# Designing a minibinder against a bacterial YcgN family protein

The binder covered a mixed surface on a bacterial YcgN family cysteine cluster protein: exposed strands, neighboring loops, and a helical patch where hydrophobic side chains sat among acidic ones. None of the binders described here was made or assayed, so every structure and binding effect is a prediction.

Target sequence: MSTPDRFWETQLLSSLTRSQWEALCDGCGRCCLYKFQDADTGEIIYTRVACKALDLDTCRCLCYDRRTELHPDCIRLDPKDTKSLAWLPLDCAYRCLHERRPLPEWHPLITGTSASVHTAGKSIRDSAVSVSSVPVDALETVIASFLYTILPTSEQDS

Starting minibinder, 66 residues: QSLLEFLRKYIVLNSIRISKEEVKEKYEILEEEYEDGELVYAVIKDESGDINYVYQKDNTILFLFQ

This is the structural model for those sequences.
Amino acid sequence: MSTPDRFWETQLLSSLTRSQWEALCDGCGRCCLYKFQDADTGEIIYTRVACKALDLDTCRCLCYDRRTELHPDCIRLDPKDTKSLAWLPLDCAYRCLHERRPLPEWHPLITGTSASVHTAGKSIRDSAVSVSSVPVDALETVIASFLYTILPTSEQDS
Amino acid sequence: QSLLEFLRKYIVLNSIRISKEEVKEKYEILEEEYEDGELVYAVIKDESGDINYVYQKDNTILFLFQ
Repeated sequence: MSTPDRFWETQLLSSLTRSQWEALCDGCGRCCLYKFQDADTGEIIYTRVACKALDLDTCRCLCYDRRTELHPDCIRLDPKDTKSLAWLPLDCAYRCLHERRPLPEWHPLITGTSASVHTAGKSIRDSAVSVSSVPVDALETVIASFLYTILPTSEQDS
Repeated sequence: QSLLEFLRKYIVLNSIRISKEEVKEKYEILEEEYEDGELVYAVIKDESGDINYVYQKDNTILFLFQ
């Protein structure tokens, strides 16, 4: 049985196999951006600063299998921890599945190509900088230069 | 408006708490700031030898990029 079904339309996030979980990743690199939550508005603010292990050209983690051991600040998505899912971009596949929304039309599972996330302008390619490359005296300026903000609408249900 | 004031406005997702003693014992401190005798901000060299930052919020010390 090759890839015969559209598991993202029929299965809960908590029921996915490891292989299905990995296939949901759109390759955007956005989860490797450092993030803050505005205490007044609740908005999740995605900075331009990426984890030092993220390859900015491929948008893949260079140490993926050991990411939480090697980088304790790496966010580990857990289908049982619904709070962490609310901070994801609205069109992130993991959030889409959790909220029972369809995948975006540009998602590689829909298009059949990993390039579609980049051509749709949804990846961090050419937009982010590695934390390892930010000089101390530029830190405040770089952090304040946000890529985007997310309103975590699902927090109202929790 | 200082970097510390900026950081205190936000909630850092997946932050890791650390004690002042652990900061001084585990890491080389490159720069530091104090308020009322308490450490409130420091630039440190982490275990990999890379620059990192710690700051005080709500009576705890947090890593900025942990």

In the starting model, the binder's first strand ran along the target's K35 to A39. Its first helix and later strands met the target's V136 to I143, while its loops reached toward the target's Y34 and P72 to I75. Each mutant was built on the best design so far, the incumbent, and compared with it. Every swap was in the binder.

## 1. K9F and Y53M

K9, in the first helix, grazed the target's D38 and A39, while Y53, on the fourth strand, rested against the target's V136 and L139. Computed binding went down sharply. The mutant could not be placed reliably, so its contacts were unknown. Losing a positive charge near an aspartate, or a broad ring over hydrophobic residues, might have been responsible.

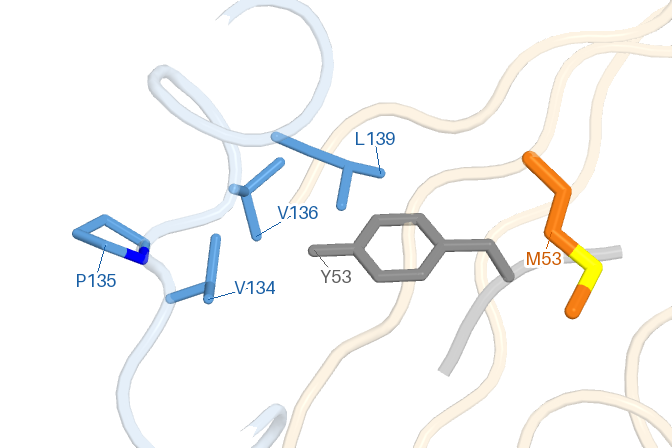
Y53M laid onto the earlier design's pose near V136 and L139, with the old side chain gray, the new one orange and target residues blue. Here and below, any dashes link polar atoms that lie close in one sampled model; a bond that most other predictions lack is treated as absent in the text.

## 2. F6L and V43R

The helical F6 leaned on the target's I143, and V43, on the third strand, touched the target's V136. This pair was predicted to destabilize the complex. No dependable binding position emerged. Leucine offered less surface and arginine brought charge to a hydrophobic contact, either of which could have hurt.

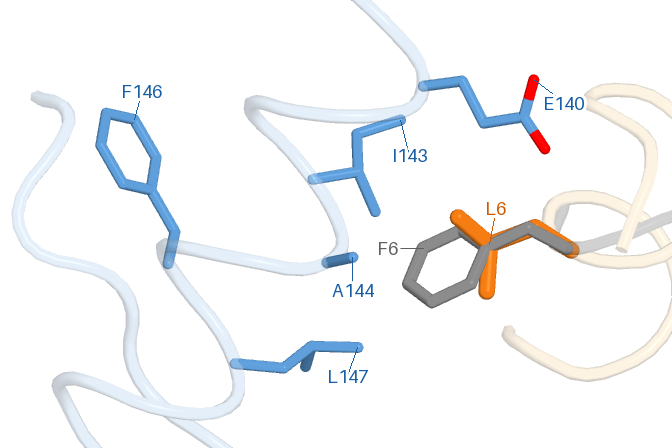
F6L near the target's I143, A144 and F146.

## 3. I11A and L13V

I11 shared a backbone hydrogen bond with the target's Q37 and touched A39. Just past the strand, L13 lay against the target's K35 and I44. Computed binding fell a long way, and the modelled placement was uncertain. Both swaps shortened side chains, perhaps leaving this stretch too loosely packed.

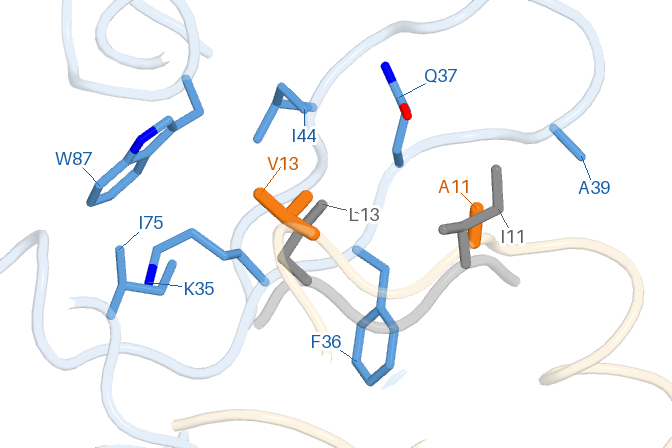
I11A and L13V beside the target's K35, Q37, A39 and I44.

## 4. S2Y and Q66N

S2 only brushed the target's E140, and the terminal Q66 hydrogen-bonded through its backbone to the target's D73. With both swapped, computed binding went down. The model settled on no clear arrangement, and the old contacts offered little explanation, since asparagine could in principle make the same backbone bond.

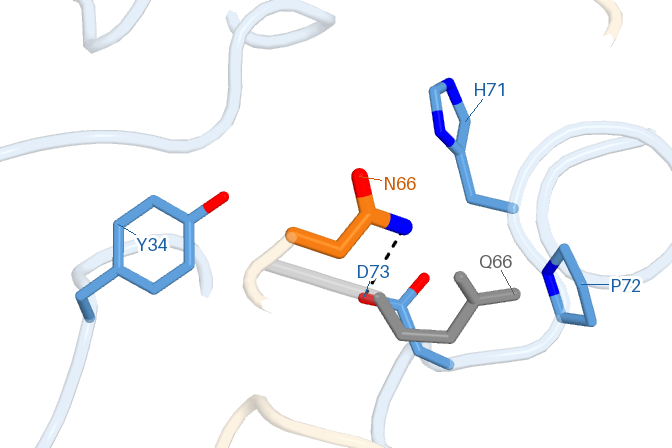
Q66N by the target's H71, P72 and D73.

## 5. K9H and N14F

This mutant again replaced K9, at the edge of the target's D38 and A39, along with the loop residue N14, which touched the target's I75. The swaps were predicted to destabilize the complex. Its geometry was left unresolved. Histidine carries less charge than lysine, and phenylalanine lacks asparagine's polar amide, but neither could be singled out.

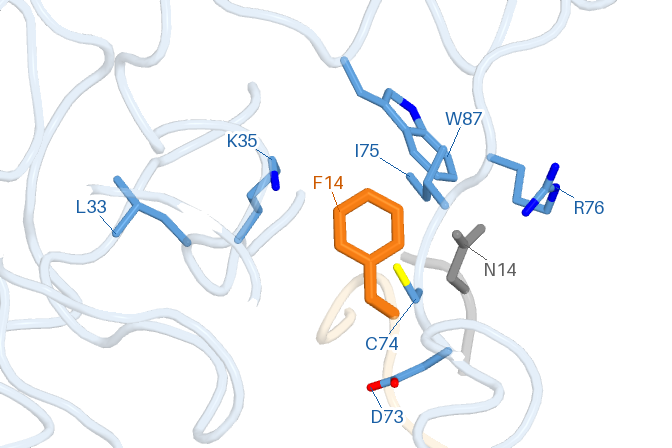
N14F among the target's L33, K35, D73 and I75.

## 6. F65W

F65, next to the binder's C-terminus, sat against the target's Y34. Tryptophan alone sent computed binding steeply down. The mutant had no trustworthy docking position. Since the side chain stayed aromatic, the larger ring system probably fitted this site poorly.

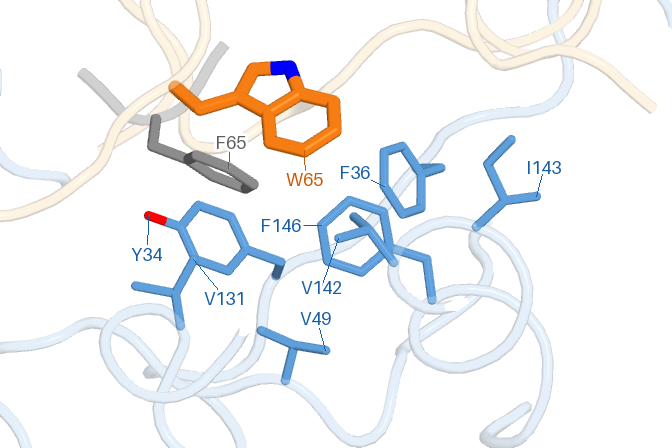
F65W near the target's Y34, F36, V131 and I143.

## 7. V12G and N14I

V12, on the first strand, contacted the target's F36, and N14 contacted the target's I75. The prediction was a strongly destabilized complex. New contacts could not be assigned. Glycine may have loosened the backbone while giving up contact with the aromatic ring, although the loss of the amide at 14 could also have mattered.

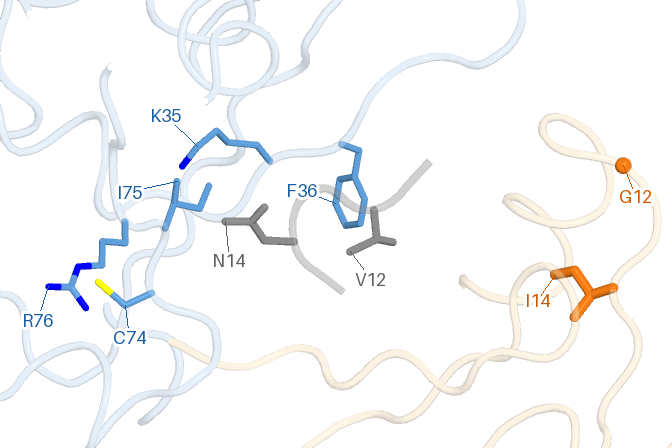
V12G and N14I laid onto the earlier design's pose, near the target's K35, F36 and I75.

## 8. F65R

The phenylalanine beside the target's Y34 now became arginine. Computed binding went down, though less than with tryptophan. Again the binder's placement was doubtful. A flexible, charged chain was presumably a poor substitute for a compact nonpolar ring.

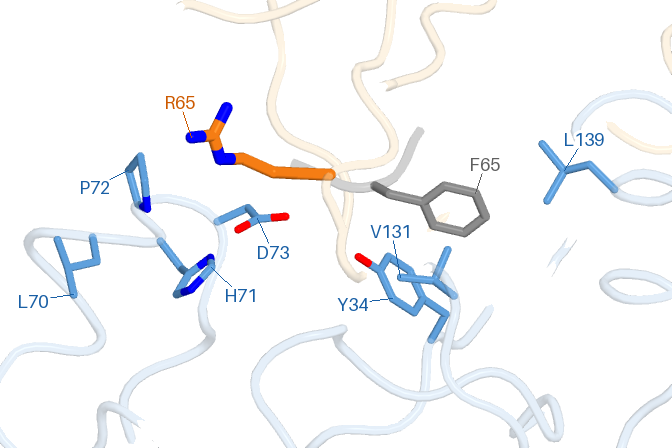
F65R with the target's Y34, D73, V131 and L139.

## 9. Y10I and F65W

Y10 spread across the target's F36, Q37, D38 and I45, and F65 met the target's Y34. Together the swaps were predicted to destabilize the complex. No reliable structure resulted. The drop was smaller than for F65W alone, so the mutant gave no evidence that isoleucine at 10 was itself harmful.

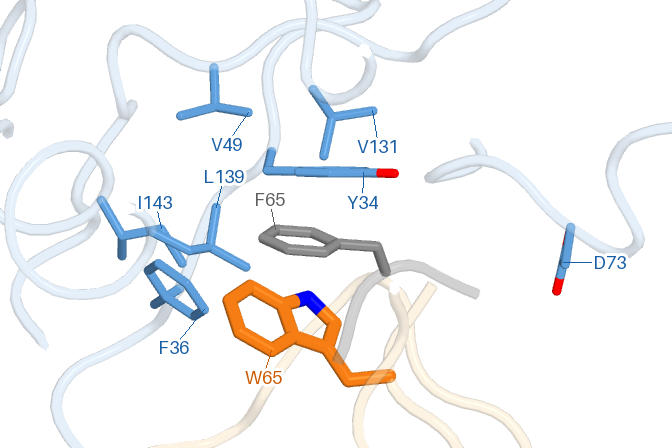
F65W near the target's Y34, F36, L139 and I143.

## 10. K9Y and I16L

K9 skimmed the target's D38 and A39, while I16, in a loop, lay on the target's P72. Down went computed binding, by a wide margin. The model could not position the mutant with any certainty. Position 9 had again lost its charge near acidic residues, but the altered branching at 16 was also a possible cause.

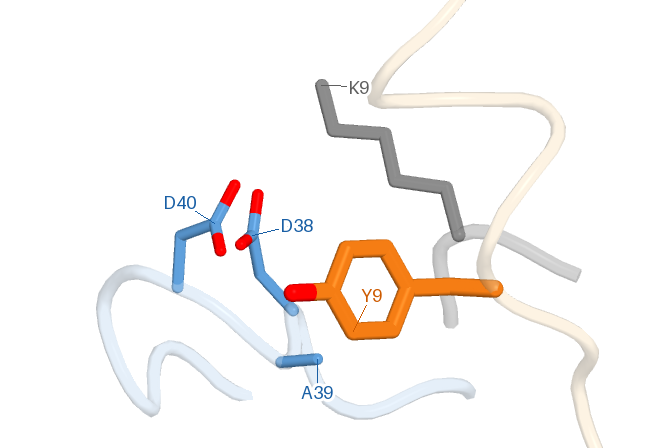
K9Y laid onto the earlier design's pose, beside the target's D38, A39 and D40.

## 11. I11Q and V43I

I11 paired with the backbone of the target's Q37 and touched A39, and V43 met the target's V136. Computed binding declined. With no credible arrangement to inspect, the cause stayed open: glutamine made a nonpolar contact polar, while isoleucine added bulk. The starting design was still the incumbent.

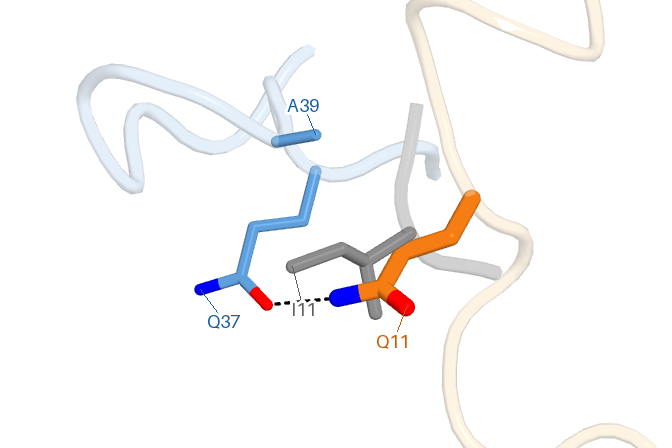
I11Q next to the target's Q37 and A39.

## 12. V12P

Here the valine against the target's F36 became proline, with no other swap. This was predicted to stabilize the complex, and the mutant became the incumbent.

P12 kept the contact with F36. Elsewhere, the binder's Y10 gained the target's F146, and the binder's F65 gained the target's F36. Proline restricts backbone rotation, so it may have held the end of the strand in a shape that seated these aromatic rings better. That reading also fitted the predicted loss in the mutant carrying flexible glycine here.

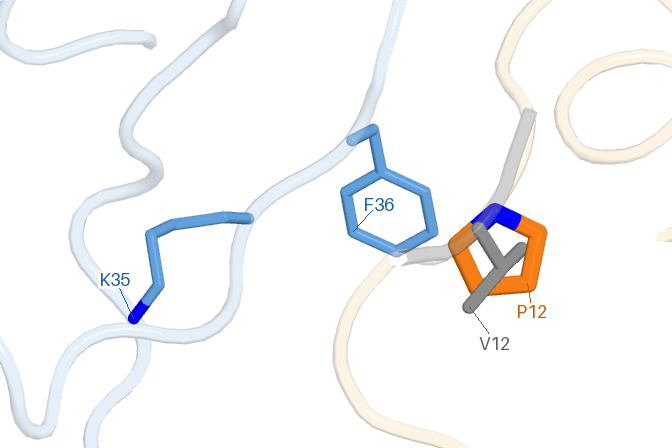
V12P beside the target's K35 and F36.

## 13. L7V and F65L

L7 made only slight contact with the target's F36. In the new incumbent, F65 nestled among the target's Y34, F36, V131, L139 and I143. Computed binding went down.

V7 had no consistent partner, and L65 merely brushed the target's D73. The first helix picked up contacts with the target's I143 and L147, but the binder's Y10 lost F146 and its V43 lost V136. Vacating the hydrophobic pocket seemed the likelier cause, though the swaps were not separated.

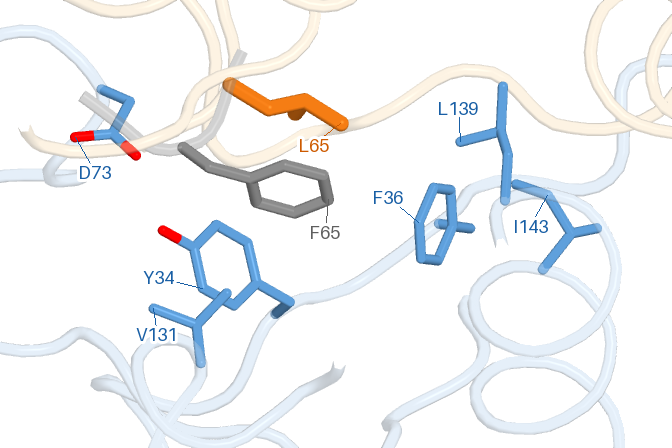
F65L with the target's Y34, F36, D73, L139 and I143.

## 14. K9R and I11F

K9 now formed a backbone hydrogen bond with the target's A39, while I11 bonded to the target's Q37 and touched A39. The pair was predicted to destabilize the complex.

Those contacts survived, and R9 added salt bridges to the target's D38 and D40. However, the binder's F6 and Y10 both lost the target's F146, and its V43 lost the target's V136. Exposed salt bridges apparently could not compensate for lost hydrophobic packing.

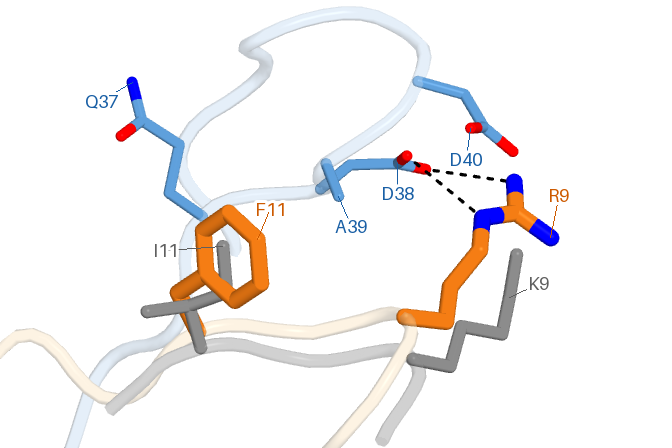
K9R and I11F along the target's Q37, D38, A39 and D40.

## 15. I11L and Y53R

I11 held the target's Q37 and A39, and Y53 covered the target's V136 and L139. A large fall in computed binding followed.

L11 kept the backbone bond but lost A39. R53 retained both partners and added a hydrogen bond to the backbone of V136, while the binder's Y10 lost the target's F146. Thinner packing, or charge against a hydrophobic patch, could have outweighed the new bond.

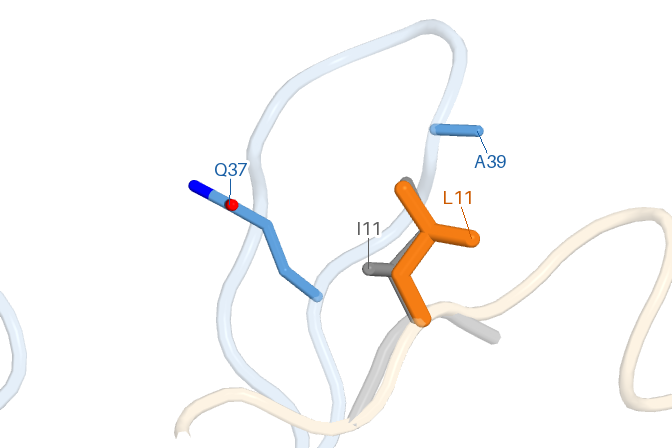
I11L beside the target's Q37 and A39.

## 16. L13P and N14G

L13 shared a backbone hydrogen bond with the target's K35 and lay against K35, F36 and I44. N14 bonded to the same lysine's backbone and touched the target's Y34 and I75. Replacing both was predicted to destabilize the complex severely.

The mutant no longer had a well-defined placement. Proline has no backbone NH to donate and glycine has no side chain, so the swaps may have undone the bonding around K35.

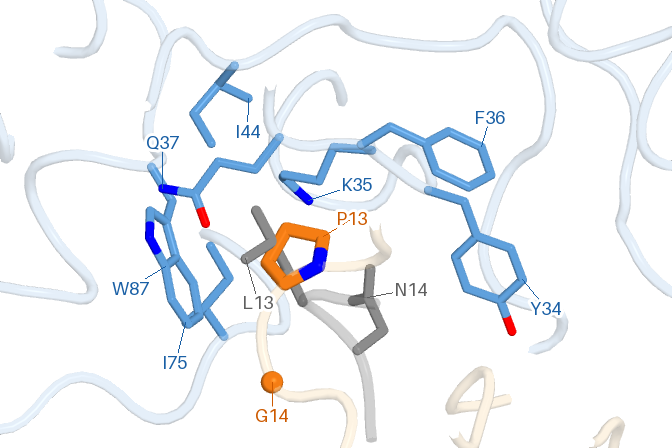
L13P and N14G near the target's Y34, K35, I44 and I75.

## 17. K57F

K57, on the fourth strand, had no lasting contact with the target. Computed binding went down with phenylalanine there.

F57 made no steady contact either. The binder's L13 gained the target's Q37, but its N14 lost I75 and its V43 lost V136. The effect was presumably indirect, and the contacts did not reveal how it arose.

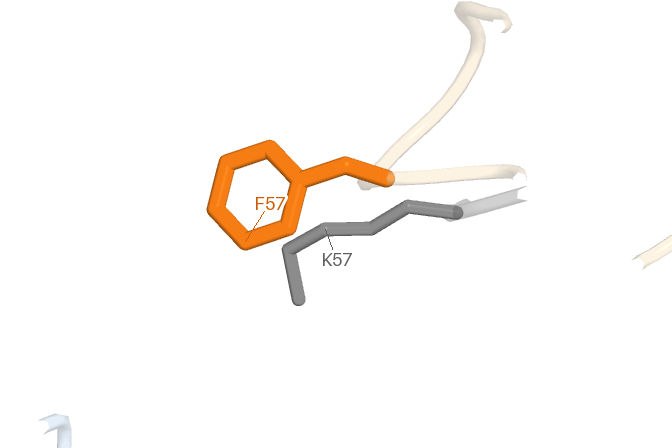
K57F, with no target residue close enough to be drawn.

## 18. S2D and D46N

S2 hydrogen-bonded through its backbone to the target's E140, whereas D46, on the third strand, had no regular partner. The complex was predicted to be destabilized.

Neither new residue held onto the target. The binder's Y10, V43 and F65 also lost the target's F146, V136 and F36, respectively. Repulsion between the new aspartate and E140 was plausible, although D46N might have contributed.

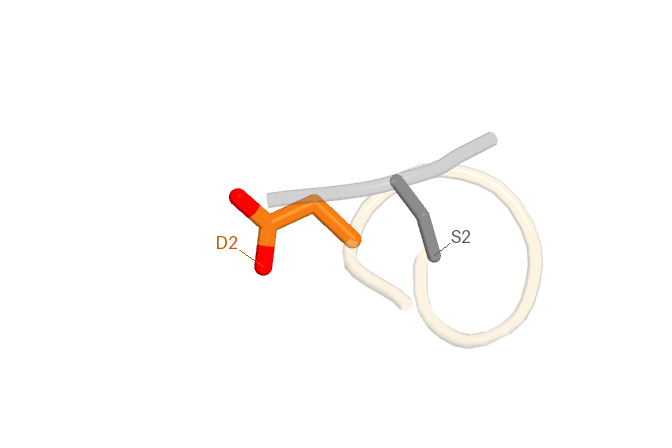
S2D, with the old binder laid onto the new pose and no target residue close enough to be drawn.

## 19. N14Q and N59G

N14 touched the target's Y34 and I75 and bonded to the backbone of K35, while N59 sat in a loop without steady target contact. Computed binding went up sharply, making this mutant the incumbent.

Q14 hydrogen-bonded to the backbones of both L33 and K35 on the target and lay against Y34, D73 and I75. Its extra methylene probably gave the amide better reach, whereas the losing mutants at this position had all removed the amide. G59 stayed off the interface but may have eased its loop, so the credit could not go to glutamine alone.

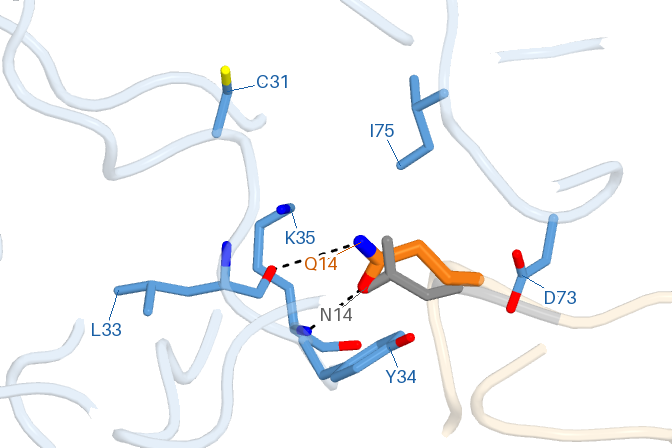
N14Q among the target's L33, Y34, K35, D73 and I75.

## What this target wanted from a binder

The best design carried V12P, N14Q and N59G. Its computed binding was far above that of the start, and its interface was modelled with confidence.

Final sequence: QSLLEFLRKYIPLQSIRISKEEVKEKYEILEEEYEDGELVYAVIKDESGDINYVYQKDGTILFLFQ

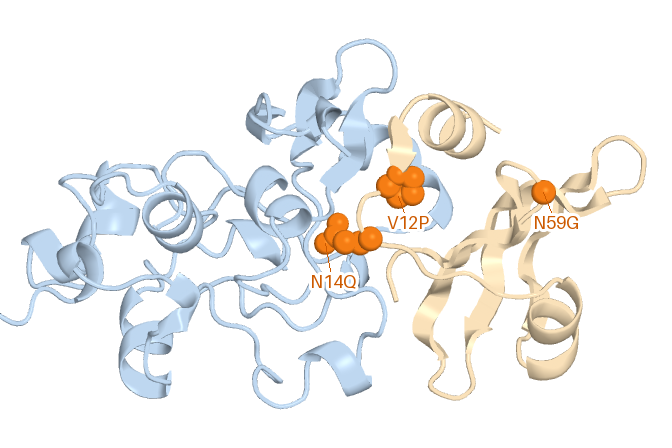
The whole final complex, with the target pale blue, the binder pale orange and side chains that differ from the start as orange spheres.

The predictions favored backbone pairing along the target's strand, with binder I11 bonded to Q37 and binder L13 to K35. They favored a rigid proline at 12 against the target's F36 and, alongside glycine at 59, a long polar amide at 14 reaching the target's L33 and K35 backbones.

Hydrophobic packing carried much of the remaining interface. The binder's F6, Y10 and F65 surrounded the target's F36 and between them reached I143 and F146. Its V43 and Y53 covered the target's V136, and its I16 met the target's P72. Phenylalanine at 65 had the clearest support, since both single replacements lowered computed binding; evidence for the others came from contacts and paired swaps. At the rim, the binder's D50 formed a salt bridge with the target's K52.

The predictions argued against extra bulk or charge at 65 and, less certainly, against glycine at 12, proline at 13, losing the amide at 14, arginine over the target's V136, and an acid near its E140. They favored keeping the hydrophobic contacts intact over trading them for new salt bridges or hydrogen bonds.